Fitting a Nanobody to a KTSC Domain-Containing Protein from Sutterellaceae

The target, a KTSC domain-containing protein from Sutterellaceae: MQRRPIRRGGILSAGYDPERRQLDIEFDTHRIMRYEDVGQEVADRFLTSAAPASYFADEIDGEYPAHEVNSKEARSASPAPRKKGVPEELKRLFGDA

The starting nanobody, numbered straight through from its first residue: QVQLVETGGGLVQAGGSLRLSCAASGSTSSIKSMGWFRQAPGKEREFVATIKVKRGRTYYADSVKGRFTISRDNGKNMVYLQMHSLKPEDTAIYYCAAGRFFLELRGGDADYWGQGTQVTVSS

Folding the sequences together gives this model.
């Protein structure tokens, strides 16, 4: 996914992948964290917030599954393939994957 | 700048209880999480517990769940760690931590650290 600059409150950049429902946050420590299962509405509120670091800290951080990603992994502009065309068994497990 | 001062450490027998306190002073408006980490001799610092300031949501390391309770005094920059059913394995220096973001394992991205308070659990 592509990240755009934020450069405020300890966040350098952020990006959202609506297909995978992933939000990537680059902190001023240069760590990149990927937040899973983030809905479009939450991501949009974060990205349009007047205080994005505060919104993130209050509404996203610690509220969604997250893991660290390396800079190569996070620079990918396109989603890694996840069995395109939803397999029937994944539909039953996840609803809309 | 923020200063964190821990109190309440000491010696306690196994099965006993202890309460740690941490006071934050200075420019505290940016703090969104407070918590506790610990370090035993020869080991890496490990996450113990954290609390989010706004809604008070708590998170615990698996090794302390059910035995330790983190809490915060609303309107004050005080955080507490109530420890019950203490084991010799809980012996460590306990550090208060605070930051703009969620505190997590291996020291996380905490912006501020206290000097630590010793907790010793004897058999």
């Amino acid at each position: 996914m592509q990240r755009r600059p934020i450069r405020r409150g300890g966040i350098l950049s952020a990006g959202y992948d609506p297909e995978r429902r992933q939000l990537d946050i680059e902190f001023d420590t240069h760590r990149i964290m990927r937040y899973e299962d983030v809905g479009q509405e939450v991501a949009d509120r974060f990205l349009t917030s007047a205080a994005p670091a505060s919104y993130f800290a209050d509404e996203i951080d610690g509220e969604y599954p997250a893991h660290e990603v390396n800079s190569k992994e996070a620079r990918s502009a396109s989603p890694a393939p996840r069995k395109k065309g939803v397999p029937e068994e994944l539909k039953r497990l996840f609803g809309d994957a | 700048q923020v200063q964190l001062v821990e109190t309440g450490g000491g010696l306690v027998q196994a099965g006993g209880s202890l309460r740690l306190s941490c006071a934050a002073s200075g420019s505290t408006s940016s703090i969104k999480s407070m918590g506790w980490f610990r370090q035993a001799p020869g080991k890496e610092r490990e996450f113990v517990a954290t609390i989010k300031v706004k809604r008070g949501r708590t998170y615990y390391a698996d090794s302390v769940k059910g035995r330790f309770t983190i809490s915060r005094d609303n309107g004050k920059n005080m955080v507490y760690l109530q420890m019950h059913s203490l084991k010799p394995e809980d012996t460590a220096i306990y550090y208060c931590a605070a930051g703009r973001f969620f505190l997590e394992l291996r020291g996380g991205d905490a912006d501020y650290w206290g000097q630590g308070t010793q907790v010793t659990v004897s058999s």

Every structure and binding outcome described here is a computed prediction, and none has been measured.

Does R57→I/F101→Y make this binder a weaker binder of the target? Yes, the prediction is weaker, and the starting design stays as the template. In the template, R57 in CDR2 forms a salt bridge with the target's E63, while F101 in CDR3 rests against target residues G10, I11, F27, F56 and A57. With both replacements in place, the model no longer settles on a trustworthy placement, so no new contacts can be read. Isoleucine has no charge to offer E63, which may be part of the cause, but the trial cannot separate the two replacements.

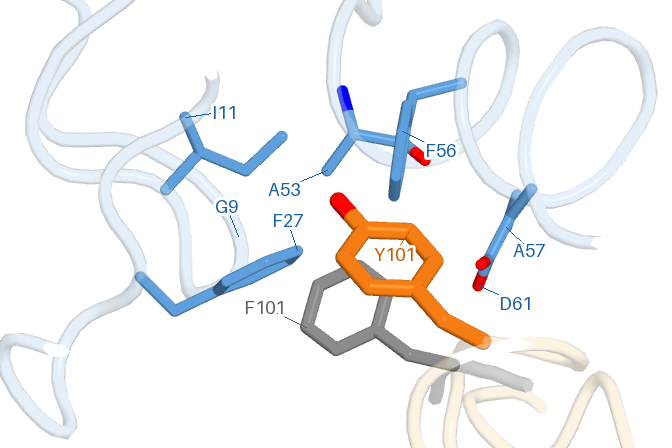
Close-up of F101→Y laid onto the earlier design's pose, with the old side chain in gray, the new one in orange and target residues including F27, F56 and A57 in blue. Throughout, dashed lines are the polar contacts of just the one model drawn; the description keeps to bonds found in a majority of the models.

Suppose Y59→N/F101→S were present. Would this binder become a poorer binder of the target? Yes, a poorer one is predicted, and the template is unchanged. Y59, in CDR2, has no lasting contact with the target to lose. F101 has a good deal: it sits among the target's G10, I11, F27, F56 and A57. Serine is small and polar, so it probably cannot fill that largely greasy site. The variant's predicted position is too uncertain to show what either new residue does, and the two replacements are tested only as a pair.

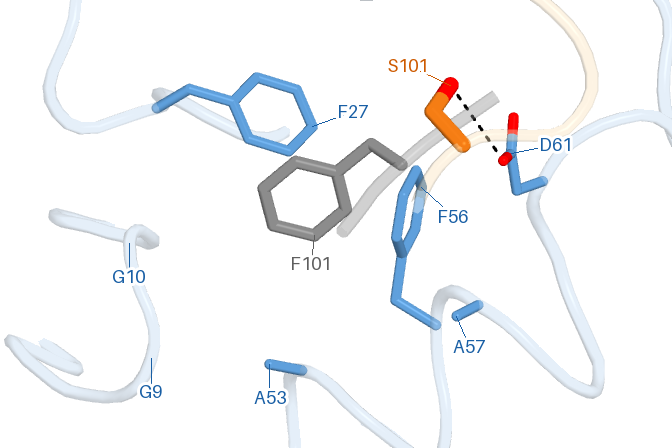
Close-up of F101→S, with target residues including G10, F27, F56 and A57.

Might the D109→T variant be expected to bind the target more poorly? No; it should bind better, and D109→T is carried into the template. D109, in CDR3, only grazes the target's T29 and R31, and T109 makes no steady contact at all. The other changes are mixed: the binder's L103 now rests on target F27, but K54 in CDR2 loses its salt bridge with target D58. These contacts do not readily explain the gain. An acidic residue near R31 might even have been expected to help.

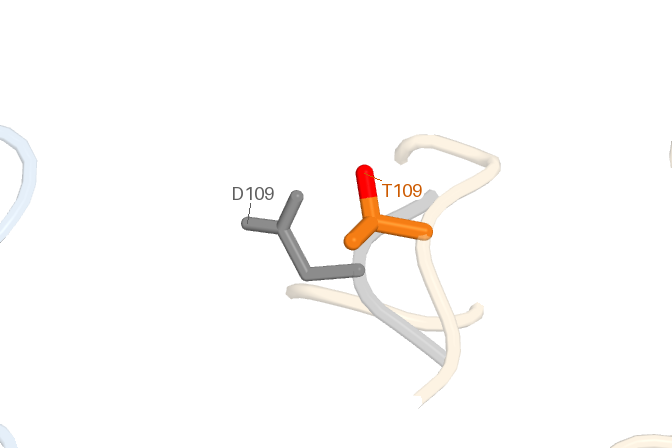
Close-up of D109→T, with the old binder laid onto the new pose and no target residue close enough to be drawn.

Does R55→M/G107→F make this binder a weaker binder of the target? No, a stronger one is predicted, and both replacements join the template. In CDR2, R55 gives up a salt bridge with target E59 and a hydrogen bond to the backbone of D58; M55 keeps only the packing against E63. In CDR3, G107 touches nothing, whereas F107 lies against the target's R31. Elsewhere, F101 regains contact with G10 and I11 and F102 gains contact with D61, while L103 leaves F27. The new aromatic surface at 107 may outweigh what is lost at 55, but the two changes arrive together, so neither can claim the gain.

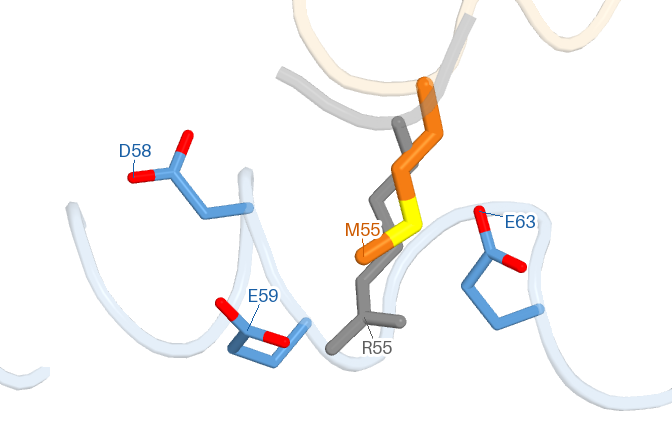
Close-up of R55→M, with target residues D58, E59 and E63.

Suppose L103→S were present. Would this binder become a poorer binder of the target? No, a better one is predicted, and L103→S enters the template. Here a single replacement is tested alone. L103, in CDR3, packs against target Y35, and its backbone hydrogen-bonds to D61. S103 keeps that backbone bond, adds side-chain hydrogen bonds to Y35 and D61, and packs against M33. Serine's small polar side chain can form such bonds and leucine's cannot, which probably accounts for much of the gain. Nearby, K32 now packs on D58 and R57 on G62, though K52 leaves D58 and the binder's E104 comes near target D28, which carries the same charge.

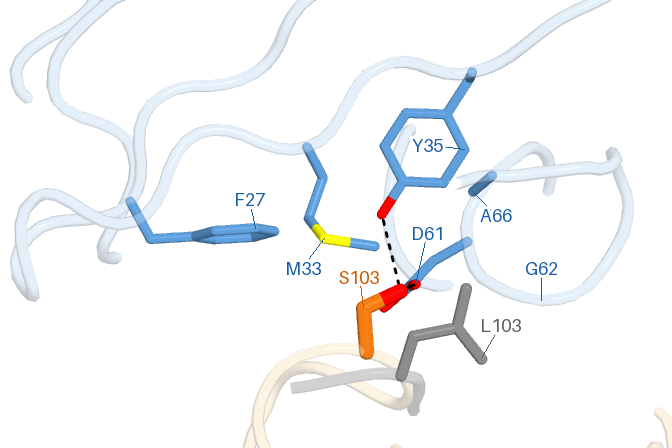
Close-up of L103→S, with target residues including M33, Y35 and D61.

Might the Y59→P/T109→E variant be expected to bind the target more poorly? Yes, poorer binding is expected, and the template stays as it is. Position 59 touches nothing before or after. At 109, glutamate keeps threonine's contact with target T29 and adds a salt bridge with R31, which looks helpful. Yet the binder's R57 loses its salt bridge with E63, along with its packing and backbone hydrogen bond at G62. Losing that charged anchor probably costs more than the new one brings. Which replacement disturbs R57 is not shown.

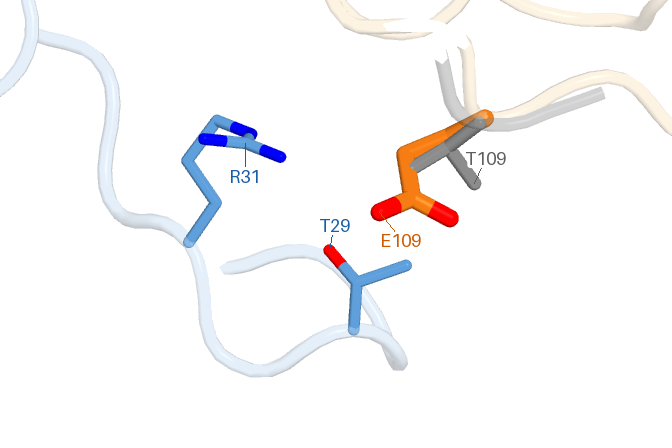
Close-up of T109→E, with target residues T29 and R31.

Does Y59→P/G99→L make this binder a weaker binder of the target? Yes, much weaker by prediction, so neither replacement is kept. Neither Y59 in CDR2 nor G99 in CDR3 has a steady contact with the target in the template, so there is no direct interaction to lose. Even so, the variant has no reliable predicted placement. The contacts do not explain this result, and the pairing leaves open which change matters more.

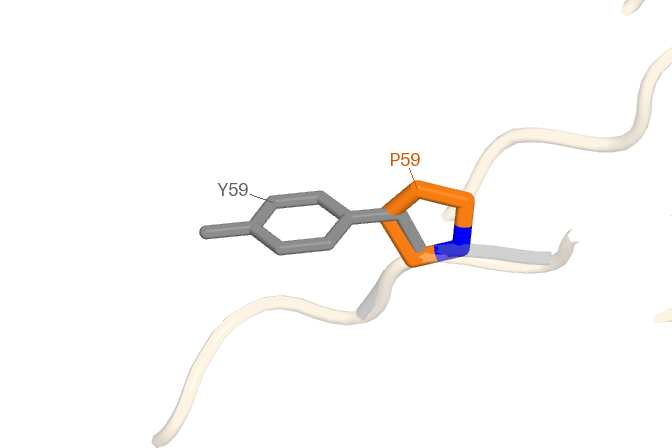
Close-up of Y59→P laid onto the earlier design's pose, with no target residue close enough to be drawn.

Suppose K52→R/F102→N were present. Would this binder become a poorer binder of the target? Yes, a far poorer one is predicted, and the template holds. K52, in CDR2, is busy: its side chain hydrogen-bonds to the backbone of the target's A57, D58 and D61, packs on D61 and forms a salt bridge with E63. F102, in CDR3, packs on G62 while its own backbone bonds to D61. The variant cannot be placed with confidence. Arginine keeps lysine's positive charge, so loss of charge at 52 is not the answer; asparagine does lack phenylalanine's aromatic surface. The trial cannot divide the blame.

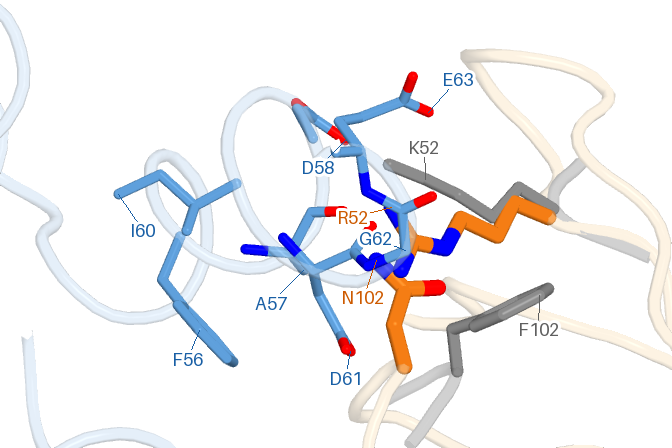
Close-up of K52→R and F102→N laid onto the earlier design's pose, with target residues including A57, D58, D61 and E63.

Might the F101→L variant be expected to bind the target more poorly? Yes, much poorer binding is expected, and F101 remains in the template. This replacement stands alone, so the result belongs to it. F101 now reaches the target's G10, I11, F27, A53, F56 and A57, and with leucine the model finds no dependable arrangement. Leucine is also greasy, but it is smaller and not aromatic, so greasiness alone is probably not enough here.

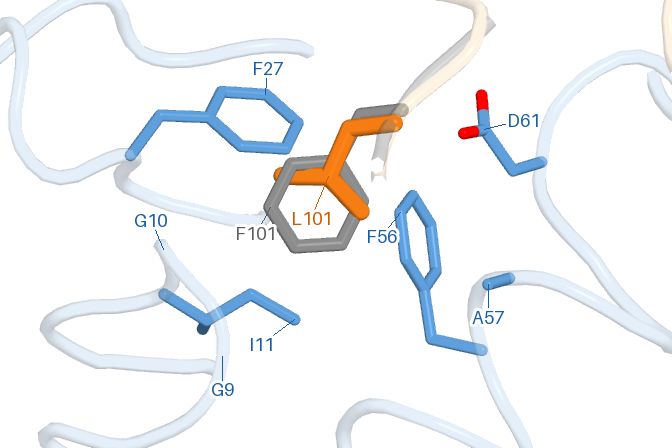
Close-up of F101→L, with target residues including G10, I11, F27, F56 and A57.

Does F107→W make this binder a weaker binder of the target? Yes, far weaker by prediction, and F107 stays in the template. F107 packs against the target's R31 and M33. Tryptophan is aromatic too, yet the model loses its confident placement of the binder. Since the main difference is size, the larger ring system may simply be too bulky for this spot.

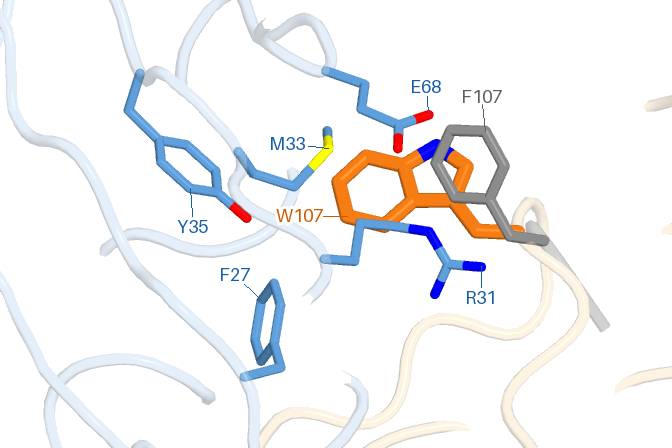
Close-up of F107→W laid onto the earlier design's pose, with target residues including R31 and M33.

Suppose E104→S/R106→L were present. Would this binder become a poorer binder of the target? Yes, a much poorer one is predicted, and the template is unchanged. E104, in CDR3, packs on the target's F27 and T29, hydrogen-bonds to T29 and forms a salt bridge with R31, despite sitting near the like-charged D28. S104 has no steady contact, and serine cannot supply the charge that R31 pairs with, a likely part of the loss. Position 106 touches nothing before or after. Contacts also vanish between R57 and G62, S103 and M33, and T109 and T29. R106→L is not tested separately, so its share is unknown.

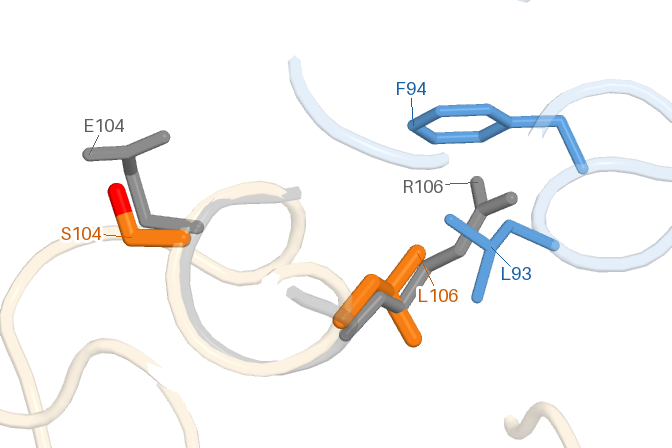
Close-up of E104→S and R106→L, with the old binder laid onto the new pose and target residues L93 and F94.

Might the E104→D/T109→I variant be expected to bind the target more poorly? Yes, far poorer binding is expected, and the template keeps E104 and T109. In the template, E104 has the contacts just described with F27, T29 and R31, and T109 packs on T29. The variant has no clear predicted placement. Aspartate carries the same charge as glutamate but is shorter, so it may not reach its partners as well. Isoleucine's effect cannot be told apart from it.

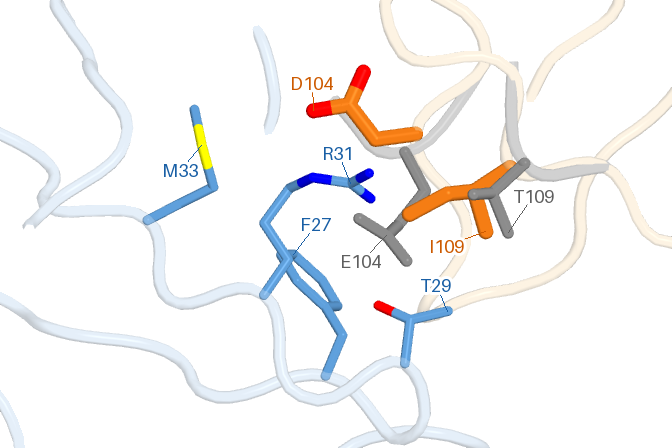
Close-up of E104→D and T109→I laid onto the earlier design's pose, with target residues F27, T29, R31 and M33.

Does R57→D make this binder a weaker binder of the target? Yes, much weaker by prediction, so R57 stays. R57 forms a salt bridge with target E63, packs on G62 and hydrogen-bonds to that glycine's backbone. Aspartate reverses the charge, most likely turning attraction to E63 into repulsion, and the model no longer commits to a placement. No other replacement is involved.

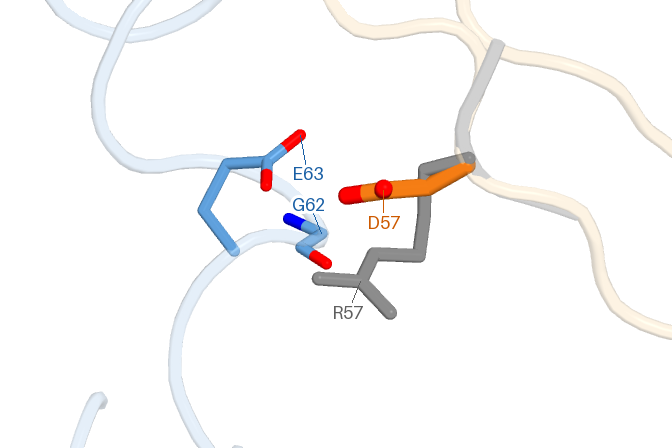
Close-up of R57→D laid onto the earlier design's pose, with target residues G62 and E63.

Suppose K32→F/K52→Y were present. Would this binder become a poorer binder of the target? Yes, a far poorer one is predicted, and both lysines remain in the template. K32, in CDR1, packs on the target's A57 and D58 and forms a salt bridge with D58. K52 pairs with E63 and hydrogen-bonds to the backbone of A57, D58 and D61. The two aromatic replacements bring no positive charge to this acidic stretch, which probably hurts. The variant's placement is unreliable, and the trial does not rank the two losses.

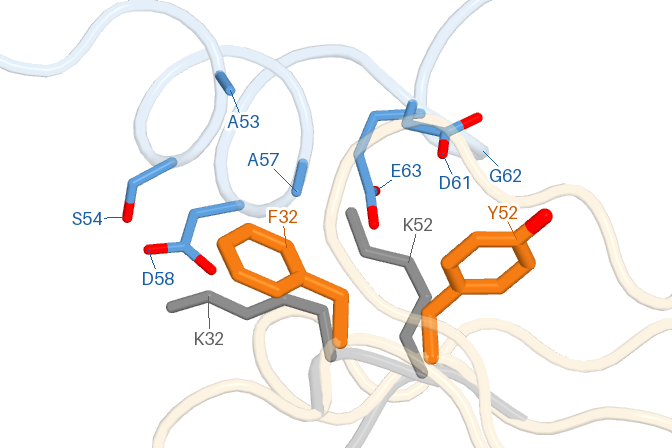
Close-up of K32→F and K52→Y laid onto the earlier design's pose, with target residues including A57, D58, D61 and E63.

Might the R100→P/F102→Y variant be expected to bind the target more poorly? Yes, poorer binding is expected, and the template does not change. R100, in CDR3, forms a salt bridge with target D28 and hydrogen-bonds to the backbone of G9; P100 merely skims A57. Y102 keeps its backbone bond to D61 and its packing on G62, and adds packing on D61. The visible loss is therefore mostly at 100, where proline has no charge for D28, though the replacements are not tested apart. R57 also leaves G62, and E104 is no longer close to D28.

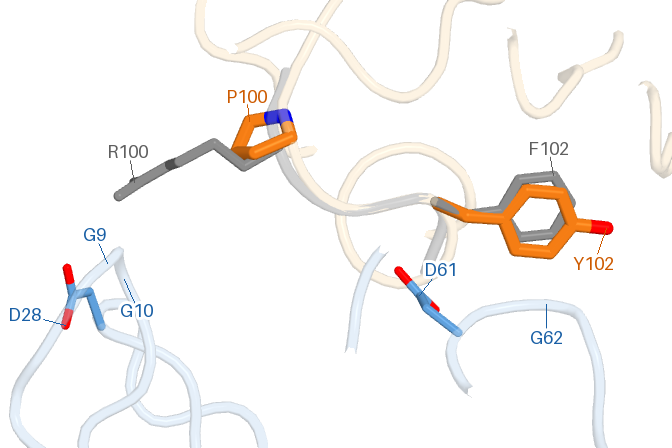
Close-up of R100→P and F102→Y, with target residues G9, G10, D28, D61 and G62.

Does S103→K make this binder a weaker binder of the target? Yes, far weaker by prediction, and S103 stays in the template. S103 packs on M33 and hydrogen-bonds to Y35 and D61, with a further bond from its backbone to D61. Lysine's positive charge might seem suited to D61, yet no convincing placement emerges. Its much longer side chain is probably a poor substitute for compact serine.

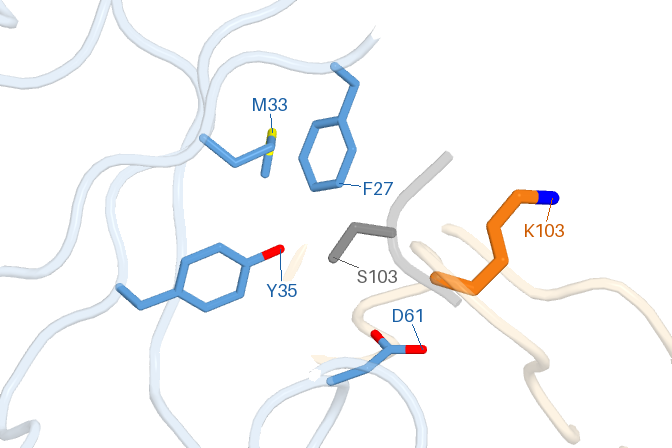
Close-up of S103→K, with target residues F27, M33, Y35 and D61.

Suppose K32→V were present. Would this binder become a poorer binder of the target? Yes, a much poorer one is predicted, and K32 is retained. This lone replacement removes the positive charge that pairs with target D58, where the lysine also packs on A57. Valine is shorter and uncharged, so it cannot restore the salt bridge, and the model offers no firm placement.

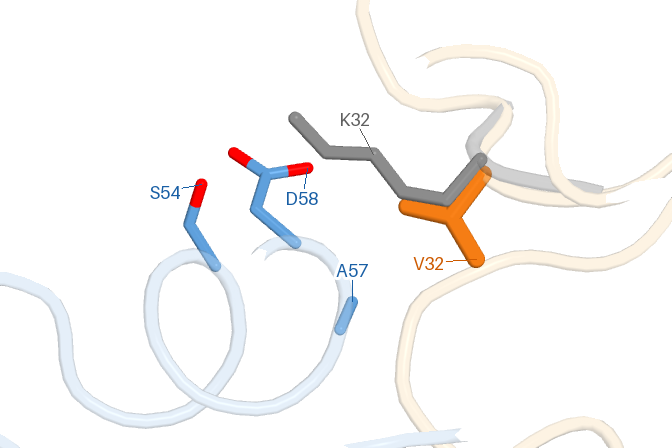
Close-up of K32→V laid onto the earlier design's pose, with target residues S54, A57 and D58.

Which design is best overall? It is the template carrying R55→M, L103→S, G107→F and D109→T, predicted to bind far better than the starting nanobody: QVQLVETGGGLVQAGGSLRLSCAASGSTSSIKSMGWFRQAPGKEREFVATIKVKMGRTYYADSVKGRFTISRDNGKNMVYLQMHSLKPEDTAIYYCAAGRFFSELRFGTADYWGQGTQVTVSS

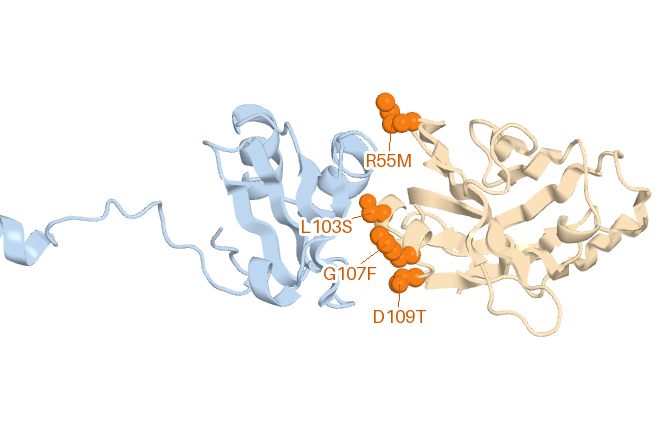
The whole final complex, with the target in pale blue, the binder in pale orange and the side chains that differ from the start as orange spheres.

What does this target want from a binder? The predictions favor positive side chains facing its acidic stretch: K32 for D58, K52 and R57 for E63, and R100 for D28. The single replacements at 32 and 57 support this most directly; the evidence at 52 and 100 comes from paired changes, and even arginine at 52 appears in a failed prediction.

They also favor phenylalanine at 101, set among G10, I11, F27, A53, F56 and A57. Leucine fares far worse there on its own, and tyrosine and serine appear only in poorer pairs. Position 107 seems to suit phenylalanine but not the larger tryptophan. Position 103 favors small, polar serine over leucine or lysine. At 104, glutamate looks valuable for reaching R31 and T29, though both of its replacements were tested with partners.

What is best avoided? The predictions advise against removing or reversing the positive charges, shrinking F101, or adding bulk at 103 or 107. More caution is due at 59, 99 and 102, where poorer predictions come only from combined changes, and at 55 and 109, where the gains come with no clear contact-based reason.